The target is a DUF1835 domain-containing protein from an Erysipelotrichia bacterium.

Target sequence, possibly a single domain: MLNIIFINQQAYKDTLVGKELLHLLDKSVLLNTEWGCFTDYFDDISLNIALDNMVYNINNLLHSKKFENIIIGWSFEDVELINQLISHLDSEDAQITIFNLTDTTIENVTNYELLNKEYHKEYYTLQSTGQLVKMSYVDTTDCSAFKSAHILSMIIQ

Starting binder: HPQADKFIEQLQNADAGDLAGVYDLMEEVKAFAEKDKDKLSKKEKEDLRAAILGATLAVIYHDKSDTEEARNLIILMYEVSLELAN

Co-folded model of the target and the binder:
């Protein structure tokens, strides 16, 4: 089964979760959105360039038919852009999962309710293309990347 | 399946602070899965895997110091969950 897995990263420590998950999932590949466009002049234009680059890269991986698990480290502030990105992917046969990693020790996060969710939850709220998207909130407070990746892998598999 | 139901109850009631106890239980579940998983329905496998996930979360959140014992238990729980998925 083909999986497209978005990890919504809120802190630098979260960037290691995708690397650990890469080792746990068979036939997997990792893309990080930070690799698509790196500039001090980030605005709507550079964001669109980064999104276009991510669409191109993900579709290339999908068309290769080599990978069963495509892991995307999502570093953009607007997680709702994932729905826009999905609408451009050749992913009709894929299961799509979004993991929101939460950590109650992060002082600059304004959505307290999301940070207090300690449990794996399955939510079906984002059906932008008629595709079912699973969204889970995972409490990573005091969790190593090893622990966090194991939680994510058990949910996926 | 009565044995699977028993393991689910044991996992749901497991003491996350008793890592050796959870480990011994998971070795029993592993042996059961290796021998009898093909006798379980899809739903019975899913229910057992859900119980393993719940116990894994309890162990993860209880182990504040990232002990080697907890790490080895997490690996065992993951491996058994994978066995039941295949």

All structures and outcomes here are in silico predictions, with binding judged by a model's interface score rather than measured.

The first trial mutates T to E at position 56, in the binder's third helix, and the modelled interface deteriorates sharply. Threonine rests against the target's M154. Glutamate keeps that contact and adds a hydrogen bond to H150, but the binder shifts: its L53 gives way to L57 at M154, and its D66 loses a salt bridge to the target's K147. A charge beside methionine probably costs more than the new bond repays.

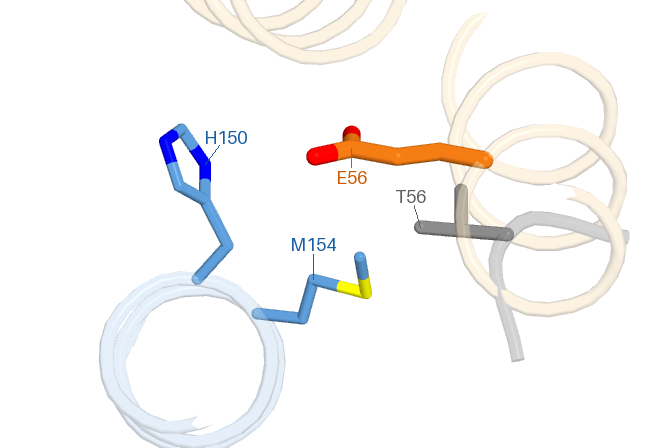
T to E at position 56 with target H150 and M154; close-ups show the old side chain in gray, the new in orange and target residues in blue. These views use one predicted model apiece and draw its polar contacts as dashes; the text follows the consensus of the predictions, so the two can differ.

Trial 2, A to Q at position 70 in the fourth helix, is expected to help. Alanine has no steady partner, whereas glutamine reaches the target's K147 with a hydrogen bond. The nearby binder loop changes its contacts too: K64 meets the target's D142 and the S65 backbone bonds to K147, while the salt bridges from D63 and D66 and the backbone bond from I60 disappear. Neutral oxygens apparently serve this lysine well. The variant becomes the working design.

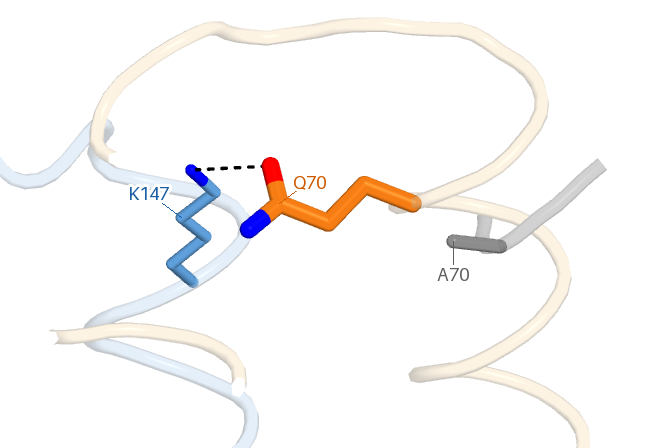
A to Q at position 70, with target K147.

In trial 3, G to E at position 54 in the third helix leaves the score essentially level. Neither residue makes a lasting contact with the target. The binder's Y61 picks up the target's E118, to no evident benefit, and glycine stays.

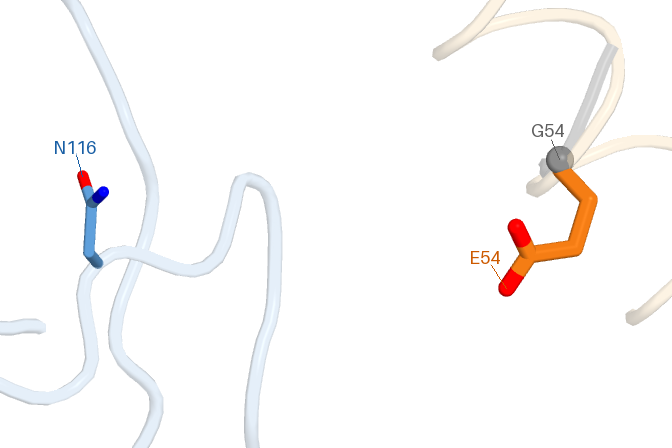
G to E at position 54, with target N116.

Trial 4 changes L to A at position 82, late in the fourth helix, and is predicted to destabilize the complex. Leucine lies against the target's terminal Q157, which alanine hardly reaches, and the binder's Y78 also loses contact with the target's M154. Leucine's bulk seems to support this edge of the interface, and it is retained.

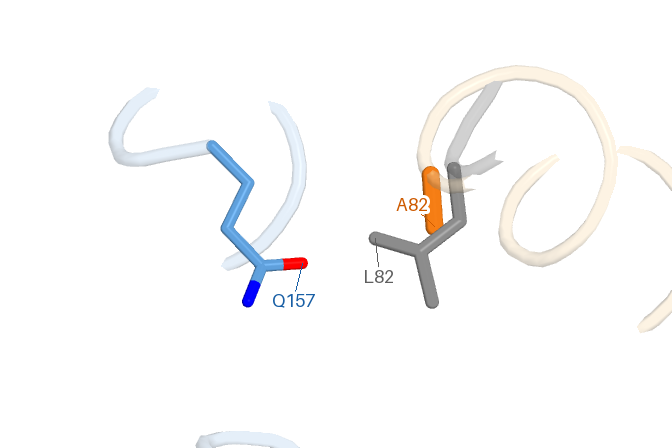
L to A at position 82, with target Q157.

Trial 5, L to R at position 53 in the third helix, is far inferior by the score. Arginine still touches the target's M154, but the binder moves. Its R49 loses a hydrogen bond to the backbone of target Q157, and its Y61 leaves D139 and C143 for I151. The likely problem is a charge placed on a hydrophobic surface, and the mutation is discarded.

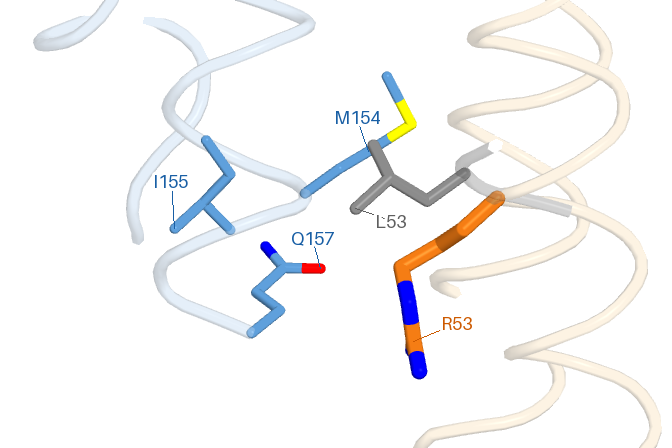
L to R at position 53, with target M154, I155 and Q157.

Trial 6 combines D to T at position 66, in the loop, with R to L at position 71, in the fourth helix. The pair is expected to hurt badly. Threonine hydrogen-bonds to the target's K147, which aspartate only grazes, and leucine meets F146 as arginine does. However, the binder's S65 loses its backbone bond to K147, and its I74 comes away from F146. These losses may matter, but neither mutation can be blamed individually. Both are dropped.

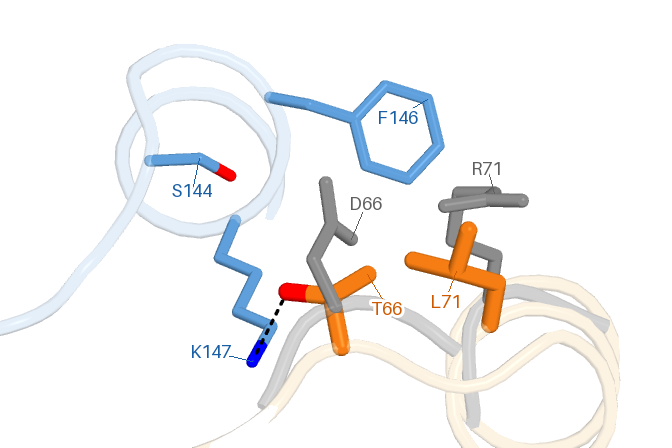
R to L at position 71 and D to T at position 66, with target S144, F146 and K147.

With A to I at position 50 in the third helix and S to R at position 65 in the loop, trial 7 is inferior to the working design. Position 50 stays marginal, brushing the target's L115 and Y119 instead of E118. Position 65 bonds to the target's K147 through its backbone with either side chain. The contacts do not explain the decline, and neither mutation is kept.

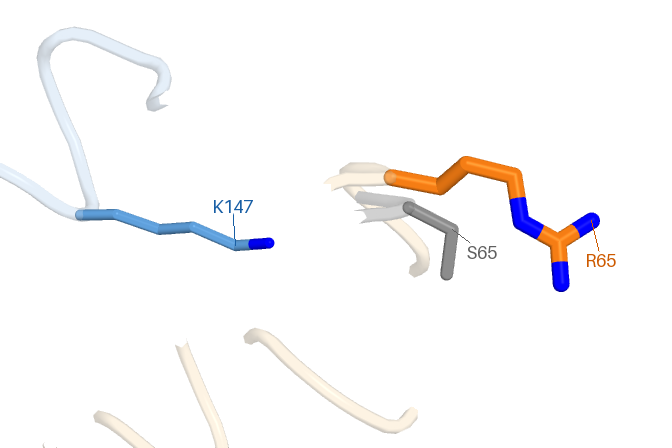
S to R at position 65, with target K147.

Trial 8 mutates Y to R at position 78 in the fourth helix, and the modelled interface improves. Arginine preserves tyrosine's hydrogen bonds to the target's S153, Q157 and L24 backbone, and likewise lies along L24, H150 and M154. Such similar contacts leave the cause open, though a flexible chain with a hydrogen-donating tip may meet these partners at better angles. R78 joins the working design.

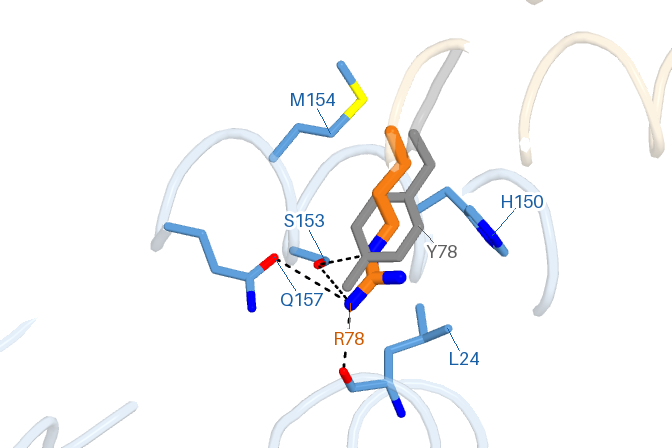
Y to R at position 78, with target L24, H150, S153, M154 and Q157.

Trial 9, R to W at position 78, is expected to hurt. Tryptophan covers the same target residues and bonds to S153, but gives up the hydrogen bonds to Q157 and the L24 backbone. A new contact between the binder's L53 and the target's I155 does not compensate. Polar reach seems to count for more here than ring area, so arginine remains.

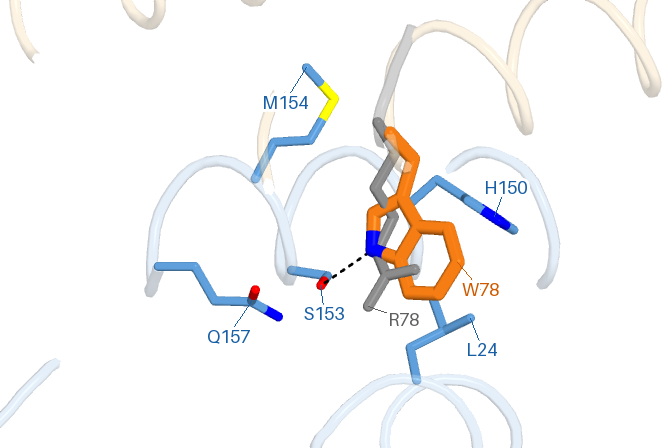
R to W at position 78, with target L24, H150, S153, M154 and Q157.

Trial 10 pairs L to F at position 53 with D to E at position 66, and is predicted to stabilize the complex. Leucine by now touches the target's Y119 and M154; phenylalanine extends across I151 and I155 as well, covering more of this hydrophobic patch. Glutamate, one carbon longer than aspartate, turns glancing contacts into a hydrogen bond with the target's S144 and a close fit against F146 and K147. Either could account for the gain, and both are carried forward.

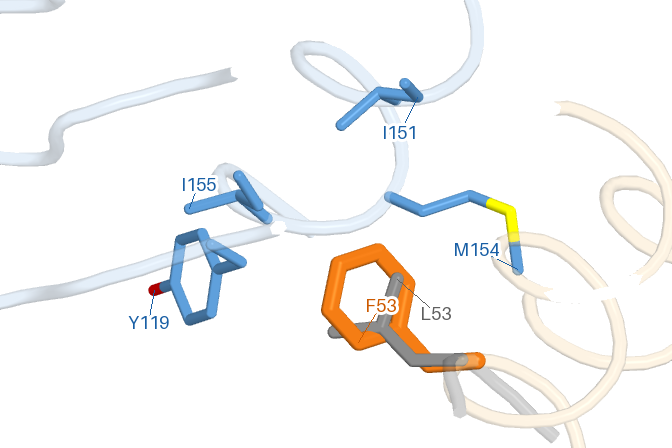
L to F at position 53, with target Y119, I151, M154 and I155.

In trial 11, T to D at position 56, the modelled interface deteriorates greatly. Aspartate leaves the target's M154 and hydrogen-bonds to H150. The binder's S81 moves against M154, while its I74 loses the target's K147. As with glutamate, the bond to histidine probably cannot pay for stripping water from a carboxylate. Threonine stays.

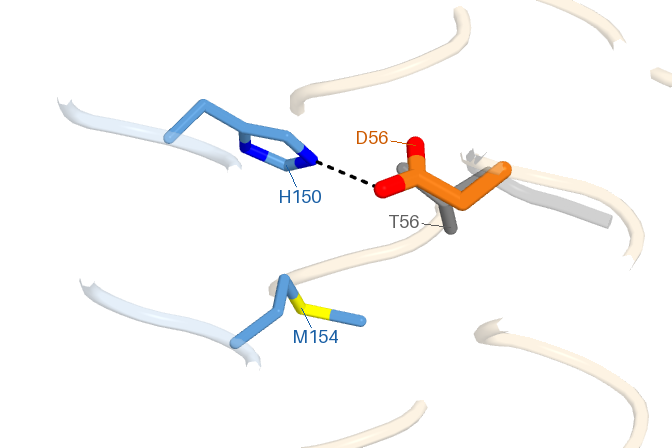
T to D at position 56, with target H150 and M154.

Trial 12, K to Y at position 64 in the loop, makes no appreciable difference to predicted binding. Both side chains lean on the target's D142, suggesting that lysine's charge is not essential there. The working design keeps K64.

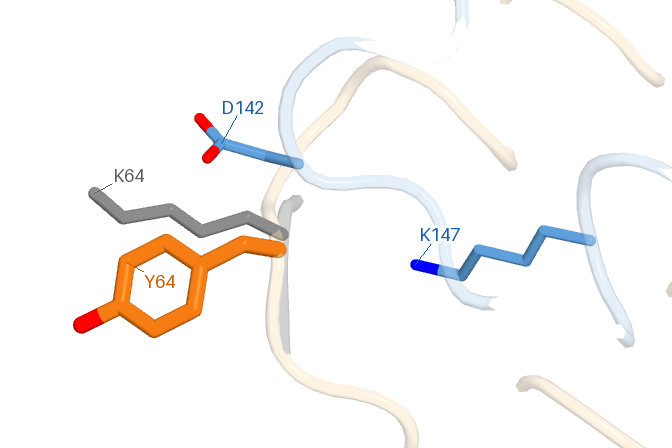
K to Y at position 64, with target D142 and K147.

Trial 13 changes E to Y at position 66 and is predicted to destabilize the complex. Tyrosine sits against the target's S144 and bonds to its backbone, but loses glutamate's contacts with F146 and K147. A flexible acid plausibly fits beside that lysine better than a rigid ring, and E66 is retained.

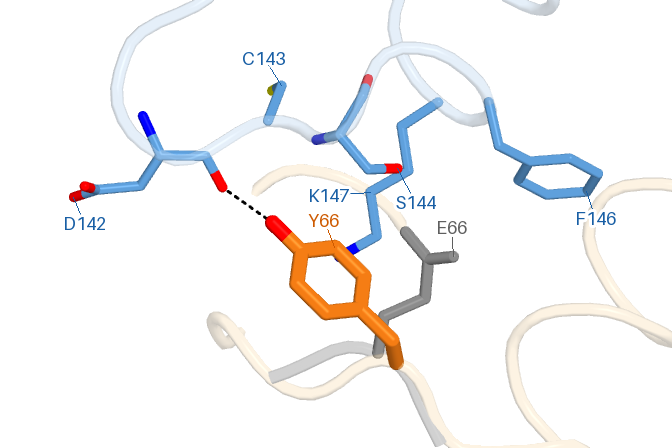
E to Y at position 66, with target D142, C143, S144, F146 and K147.

Trial 14, I to W at position 74 in the fourth helix, is expected to hurt severely. Isoleucine nestles among the target's F146, K147 and H150. With tryptophan, the model cannot place the binder reliably, so its contacts are unknown. Overcrowding is a reasonable guess, and isoleucine stays.

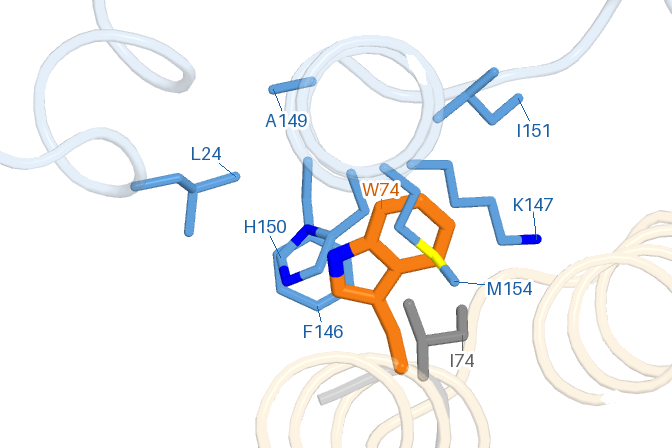
I to W at position 74, overlaid on the earlier design's pose, with target L24, F146, K147, A149, H150, I151 and M154.

Trial 15 makes two fourth-helix mutations, I to L at position 75 and S to E at position 81, and is far inferior by the score. Leucine meets the target's F146 just as isoleucine does. Glutamate presses against the target's M154, which serine only skims, and the binder's R78 loses its contact there. Charge beside methionine is again a suspect, though the mutations are not tested separately. Neither is kept.

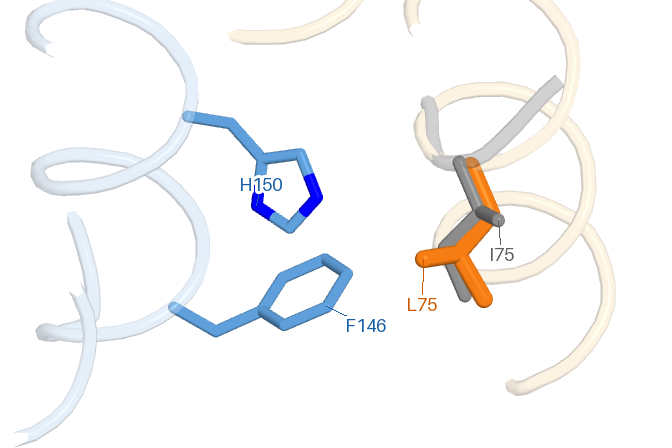
I to L at position 75, with target F146 and H150.

The best design overall comes from trial 10. It carries F53, E66, Q70 and R78, has a confidently modelled interface, and is far superior to the starting binder by the score.

Final binder: HPQADKFIEQLQNADAGDLAGVYDLMEEVKAFAEKDKDKLSKKEKEDLRAAIFGATLAVIYHDKSETEEQRNLIILMREVSLELAN

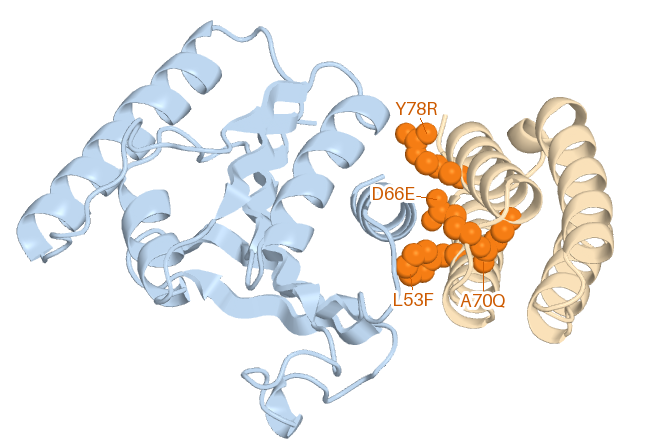
The final complex, with the target in pale blue, the binder in pale orange and side chains that differ from the start as orange spheres.

For this target, the predictions favor uncharged cover over I151, M154 and I155, supplied by the binder's F53, T56, L57 and I60, with Y61 reaching toward the target's D139 and C143. They favor isoleucine at binder position 74, beside R71 and I75 on the target's F146, and leucine's bulk at position 82. Around the target's K147, they favor backbone oxygens from the binder loop, glutamine at 70 and glutamate at 66. At binder position 78, arginine is preferred to tyrosine or tryptophan, while positions 54 and 64 tolerate the changes tried.

The predictions argue against acids at binder position 56, arginine at 53, tyrosine at 66, tryptophan at 74 and, less certainly, glutamate at 81. An added hydrogen bond is not expected to help if making it disturbs the surrounding nonpolar fit.